Q: The target is a DUF5659 domain-containing protein from Fictibacillus, with this sequence: MTASQEYFEEKAKIDLLLNQGYTITKVTENLDGATVVFEAANQRNQEVLLIETADARKYFSSIMVSLQKNLTLAE

The starting minibinder is: SGFPDWDFVLKFQNDKEFQEQLEELKGYLQELDNAKSLEELEKKVQATIDSIEKKGLSEEKKKGLKVILRSYAEATAEKFAAEEEED

In silico complex, binder last:
């Protein structure tokens, strides 16, 4: 799998959770990537993603500057 | 200690002053994508830090902005680190 394919897969996972109403509640970075905790708006479900690609981590940072709003409407 | 502490970002994500600063920061992050070398990237990062330090924000809010900047910049820098090792 190429780096571009890995990025698109990681981005799709982030987008899916945000489109389902999840918000990011915790981020822990290490040498292998960023571990991101998503919680549903009702706070009954939690999903954890490990985001490894540099492009996905940049995308994630862009989501944080957009307050998790603009990217759910972009595509 | 060596990694961004996102708690400072999450703590202020509903703060209106912080939200306005995030919108401004977005443009600076996009400029980092234009860097052609690690040196150029570091210069752009420092210029952004200098801009943040001049703001009349609390130190915690400045720290939150720097967390995002650092995380974005470090992810951007990884392509240069890999290229540097190949030579």
């Amino acid at each position: 799998m190429t780096a571009s394919q890995e990025y698109f897969e990681e981005k799709a996972k982030i987008d899916l959770l945000l489109n389902q109403g999840y918000t990011i509640t915790k981020v822990t970075e290490n040498l292998d990537g960023a571990t991101v905790v998503f919680e549903a708006a009702n706070q009954r479900n939690q999903e954890v993603l490990l985001i490894e690609t540099a492009d996905a981590r940049k995308y994630f940072s862009s989501i944080m500057v957009s307050l998790q709003k603009n990217l759910t409407l972009a595509e | 200690s060596g990694f961004p502490d996102w708690d400072f970002v999450l703590k202020f994500q509903n703060d209106k002053e912080f939200q306005e600063q995030l919108e401004e920061l977005k443009g600076y992050l996009q400029e980092l994508d234009n860097a052609k070398s690690l040196e150029e990237l570091e210069k752009k990062v420092q210029a952004t830090i200098d801009s943040i330090e001049k703001k009349g924000l609390s130190e915690e809010k400045k720290k939150g902005l720097k967390v995002i900047l650092r995380s974005y910049a470090e992810a951007t820098a990884e392509k240069f680190a890999a290229e540097e090792e190949e030579d």

A: All the structures and binding outcomes here come from computation, and none has been measured.

Q: What does P4L do to the starting binder?

A: It is predicted to be beneficial, and this mutant becomes the parent, the design that further substitutions build on. Leu4 lies against target Glu29, as proline does in this loop, while binder Ser71 loses its hydrogen bond to that glutamate. The contacts don't explain the gain, though removing proline may give the backbone useful freedom.

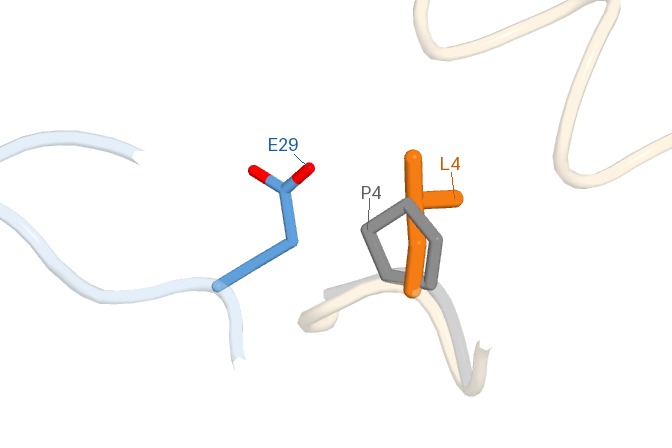
P4L beside target Glu29, with the old side chain gray, the new one orange and target residues blue. Throughout, dashed lines are the polar contacts of just the one model drawn; some don't hold up in repeat predictions, and the text doesn't count them.

Q: What about G2H, F3N, L22K and E74R together?

A: The set is predicted to be beneficial and is carried forward. In the binder's loop, His2 reaches target Leu31, Asn3 gives up most of phenylalanine's contact, and Leu4 gains a backbone hydrogen bond with target Glu29. Lys22 in helix 2 still meets target Val65 and adds hydrogen bonds to the backbone of target Met64 and Leu67, which a leucine side chain cannot make. Arg74 in helix 4 bonds to the backbone of target Asn30. No single substitution can take the credit.

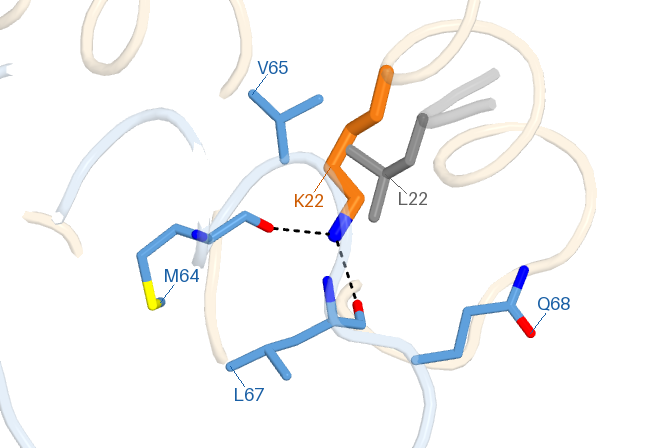
L22K with target Met64, Val65, Leu67 and Gln68.

Q: How does E20A fare?

A: It is predicted to be neutral, so the parent stays. Neither glutamate nor alanine at this helix 2 position keeps in contact with the target, which probably explains the indifference.

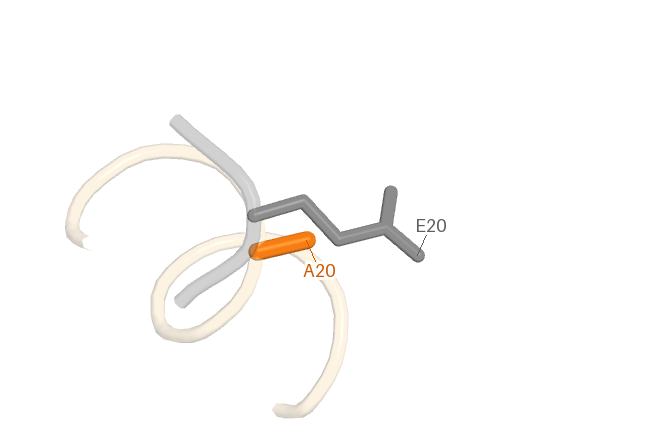
E20A, with no target residue near enough to draw.

Q: And L10M?

A: The prediction is neutral, and Leu10 is kept. In helix 1, leucine rests against the target's Lys26, whereas methionine reaches target Ile24, Thr25 and Met64. The more flexible side chain seems to trade one patch for another of similar worth.

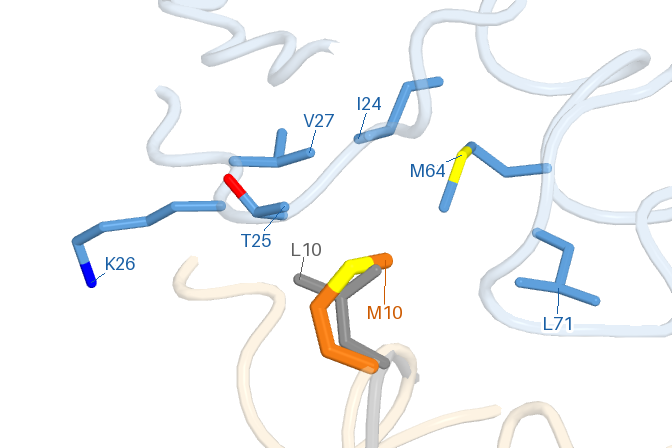
L10M among target Ile24, Thr25, Lys26, Val27, Met64 and Leu71.

Q: What happens with D5P, D7T, Q13E and K79R?

A: This mutant is predicted to be strongly deleterious and is dropped. The binder loses the salt bridges from Asp7 to target Lys26 and from Lys79 to target Asp55, while Arg79 remains near the like charge of target Lys58. Pro5 makes no lasting contact. Glu13 does pair with target Lys69, but apparently this cannot offset the other changes.

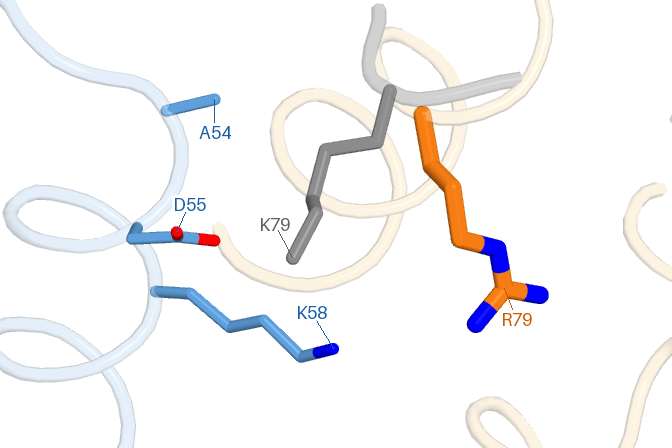
K79R near target Ala54, Asp55 and Lys58.

Q: How about N14Y, S71Y, A75L and K79H?

A: Together they are predicted to be strongly deleterious, so none is kept. In helix 4, Tyr71 spreads across target Glu29, Arg57, Phe60 and Ser61, Leu75 meets the same residues as alanine, and His79 hydrogen-bonds to target Asp55. Tyr14 only grazes the target. Meanwhile, binder His2 and Leu4 lose their hold on target Leu31 and Glu29. Added bulk on helix 4 may displace that loop.

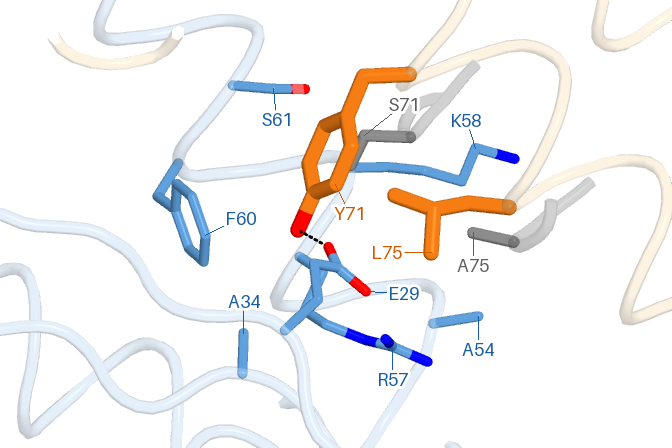
S71Y and A75L with target Glu29, Ala54, Arg57, Lys58, Phe60 and Ser61.

Q: What does N3G do?

A: It is predicted to be deleterious, and Asn3 stays. Asparagine only brushes target Glu29 and Asn30, and glycine still brushes Glu29, so the contacts say little. Glycine may make the loop more mobile and costlier to hold in place.

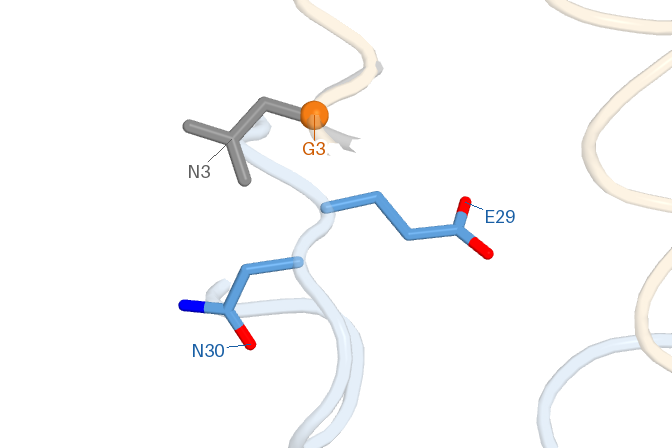
N3G beside target Glu29 and Asn30.

Q: And I68L?

A: That substitution is predicted to be deleterious and is set aside. Leu68 in helix 4 keeps isoleucine's contact with target Val65 and adds target Met64. Elsewhere, binder Trp6 parts from target Ser61, binder Asp7 from target Lys26, and binder Lys79 from target Ala54. The different branching may shift how the whole binder sits.

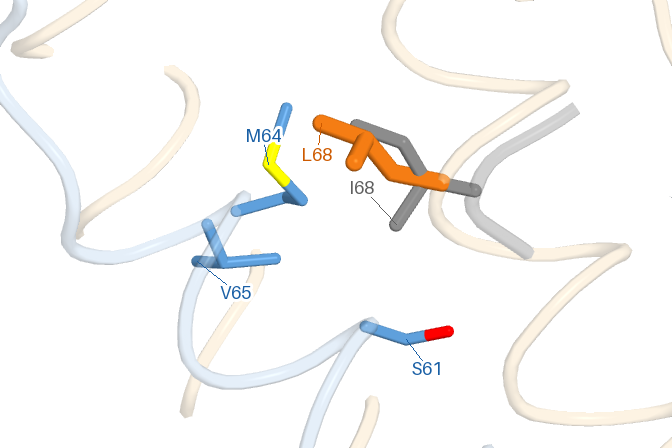
I68L with target Ser61, Met64 and Val65.

Q: What is the outcome for K79I?

A: K79I is predicted to be beneficial and joins the parent. Lys79 in helix 4 forms a salt bridge with target Asp55 but sits close to the positive target Lys58. Isoleucine gives up the bridge and nestles against target Ala54, Asp55 and Lys58, so relief from repulsion and better packing plausibly outweigh the loss. Binder Leu25 and Leu29 also reach target Val65, and binder Arg74 gains a salt bridge with target Glu29.

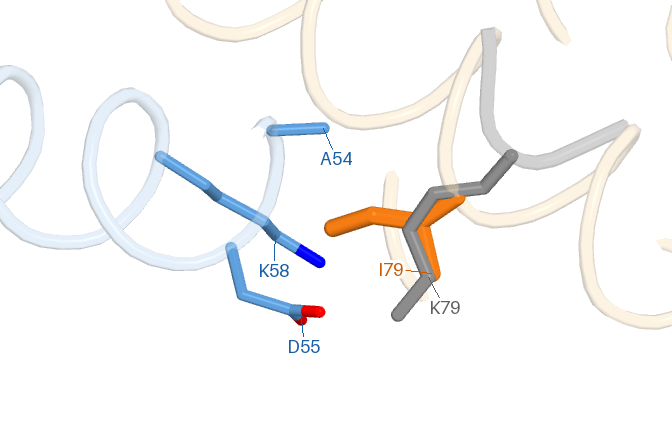
K79I with target Ala54, Asp55 and Lys58.

Q: What about L29M with K55M?

A: The pair is predicted to be beneficial, giving a new parent. Met29 in helix 2 touches target Val65, as leucine does, and binder Gln19 loses its packing against target Gln68. Loop position 55 has no stable target contact with either side chain. Methionine might fit the valine better, but the contacts neither explain the gain nor separate the substitutions.

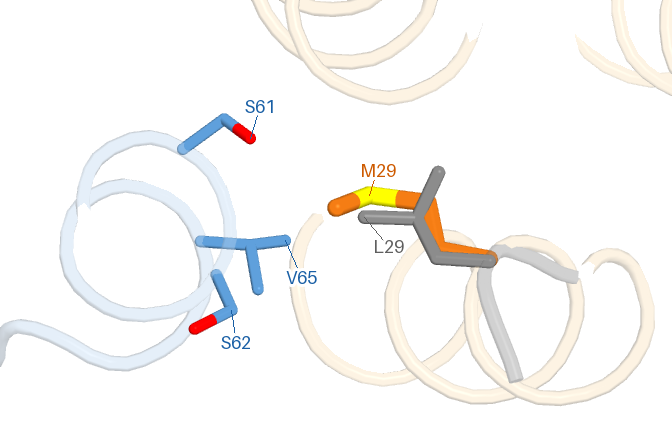
L29M near target Ser61, Ser62 and Val65.

Q: How does K26F turn out?

A: It is predicted to be deleterious, so the binder keeps its Lys26. This helix 2 lysine lies along target Val65 and hydrogen-bonds to target Ser66. Phenylalanine touches both but cannot make the bond, and binder Lys22 also loses its bond to the backbone of target Leu67. This edge of the site seems to suit a chain with a polar tip.

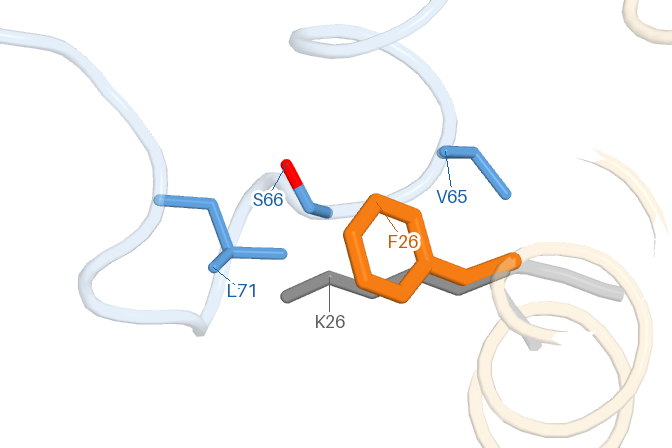
K26F with target Val65, Ser66 and Leu71.

Q: And K26D, D33P, I68L and R74M in one mutant?

A: The combination is predicted to be deleterious and is not retained. Asp26 lacks the hydrogen bond to target Ser66, while Pro33 and Met74 remove salt bridges to target Lys58 and Glu29, respectively. Proline may also strain helix 2. Leu68 again adds target Met64, as binder Trp6 leaves target Ser61. I68L is unfavorable alone in an earlier parent, but any of these could contribute.

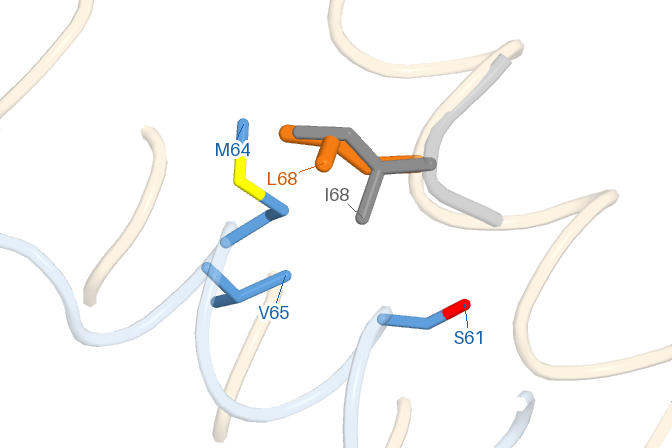
I68L in this mutant, beside target Ser61, Met64 and Val65.

Q: What does S71T do?

A: Threonine here is predicted to be deleterious, and Ser71 remains. Thr71 preserves the hydrogen bond to target Glu29 and adds contact with target Ser61, while binder Arg70 gains a salt bridge to the same glutamate. However, binder His2 leaves target Leu31, and binder Leu4 loses its backbone bond to target Glu29. Even an extra methyl group may be enough to unsettle the loop.

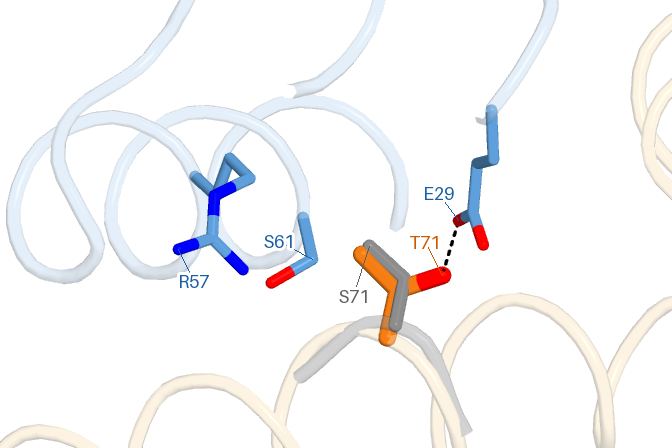
S71T with target Glu29, Arg57 and Ser61.

Q: What about W6I, N14S, Q19W and D33Y?

A: This set is predicted to be strongly deleterious and is discarded. The mutant cannot be placed reliably on the target, so its contacts are unknown. In the parent, Trp6 of helix 1 covers target Val27, Phe60, Ser61 and Met64 and hydrogen-bonds to target Glu29. Binder Asn14 touches target Leu73, Gln19 makes only glancing contact, and Asp33 pairs with target Lys58. Losing the large ring and the salt bridge is a plausible cause.

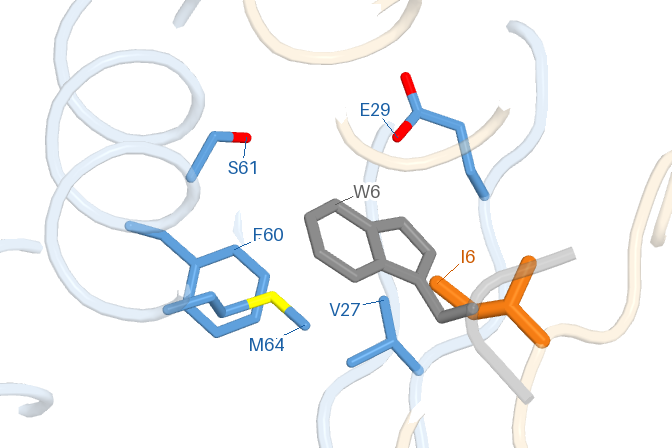
W6I with target Val27, Glu29, Phe60, Ser61 and Met64.

Q: How do Q13K, K26Q, D33T and A75K fare?

A: They are predicted to be strongly deleterious as a group, leaving the parent unchanged. No dependable bound structure emerges here either. The parent's Gln13 has no lasting contact, but its Lys26 bonds to target Ser66, its Asp33 pairs with target Lys58, and its Ala75 fits against target Ala54, Arg57 and Lys58. Lys75 would bring bulk and positive charge to that basic patch just as the acidic Asp33 disappears, which may explain the result.

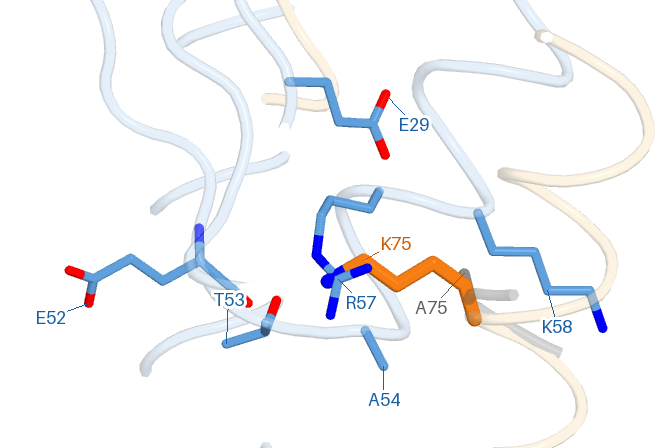
A75K laid onto the parent's pose, near target Glu29, Ala54, Arg57 and Lys58.

Q: And H2L, N3K, N14S and I79M?

A: That mutant is predicted to be deleterious and is passed over. Leu2 only skims target Leu31, where histidine sits firmly, and Ser14 loses asparagine's contact with target Leu73. Lys3 stays peripheral, while Met79 meets the same target residues as isoleucine. The thinner loop contacts may be responsible, though no substitution is isolated.

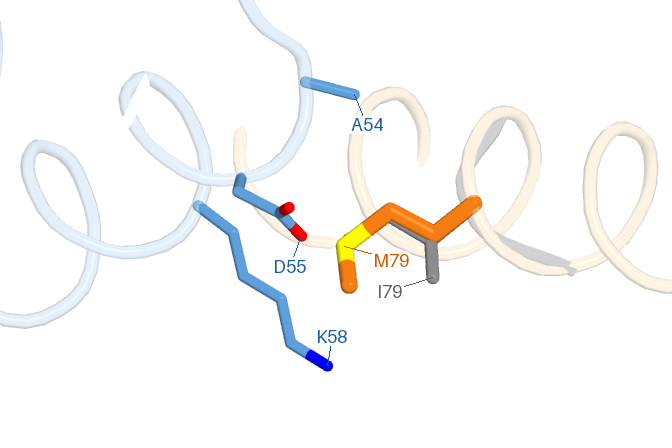
I79M beside target Ala54, Asp55 and Lys58.

Q: What happens with W6I, Q13Y, Q19Y and K22L?

A: The result is predicted to be strongly deleterious, and the parent stands. Ile6 gains a backbone hydrogen bond with target Val27 but lacks tryptophan's reach to target Phe60 and Ser61 and its bond to target Glu29. Leu22 still touches target Val65 but loses lysine's bonds to the target backbone. Tyr13 and Tyr19 add hydrogen bonds to target Met64 and Gln68, respectively, yet these apparently cannot replace what is lost.

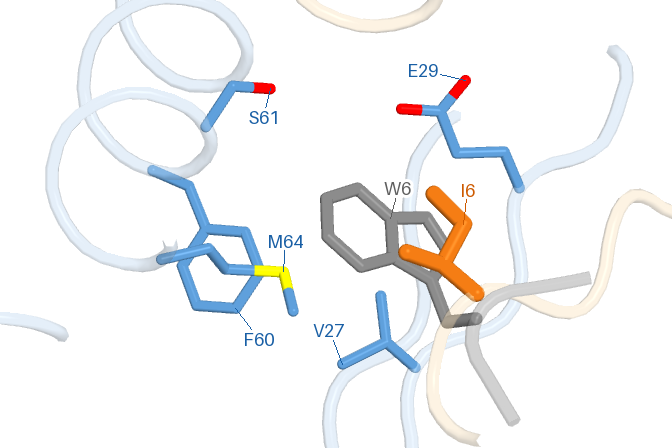
W6I in this mutant, among target Val27, Glu29, Phe60, Ser61 and Met64.

Q: Which design is best overall?

A: The one carrying G2H, F3N, P4L, L22K, L29M, K55M, E74R and K79I is predicted to bind far better than the start, with a confidently modelled interface. Its sequence is: SHNLDWDFVLKFQNDKEFQEQKEELKGYMQELDNAKSLEELEKKVQATIDSIEKMGLSEEKKKGLKVILRSYARATAEIFAAEEEED

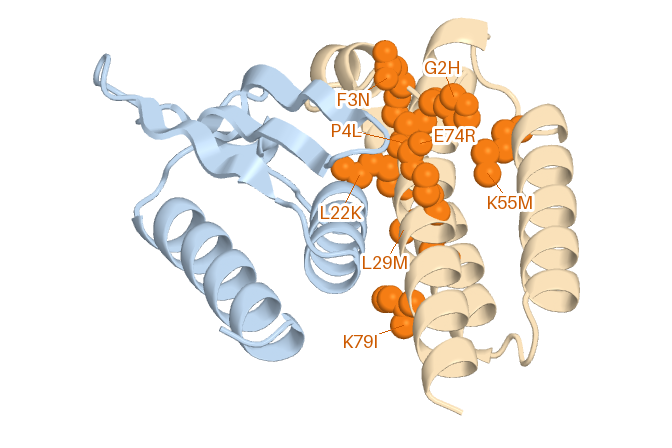
The final complex, with the target pale blue, the binder pale orange and side chains that differ from the start as orange spheres.

Q: What does this target want from a binder?

A: The predictions favor nonpolar packing bordered by well-placed polar groups. Binder Trp6 supplies a large ring over target Val27, Phe60 and Met64, while binder Leu25, Met29 and Ile68 gather around target Val65. Beside them, binder Lys22 and Lys26 offer long chains with hydrogen-bonding tips. Target Glu29 is held by the binder's Leu4 backbone, Trp6, Ser71 and Arg74, with binder His2 against target Leu31. Around target Arg57 and Lys58, the favored binder presents acidic Asp33 and Glu78, aromatic Tyr72, small Ala75 and nonpolar Ile79.

Single substitutions argue against glycine at binder position 3, proline at 4, phenylalanine at 26, leucine at 68, threonine at 71 and lysine at 79. Combined mutants suggest, less certainly, avoiding the loss of Trp6, Lys22 or Asp33 and any added bulk at 75. A new local contact is often a poor trade when it loosens established ones elsewhere.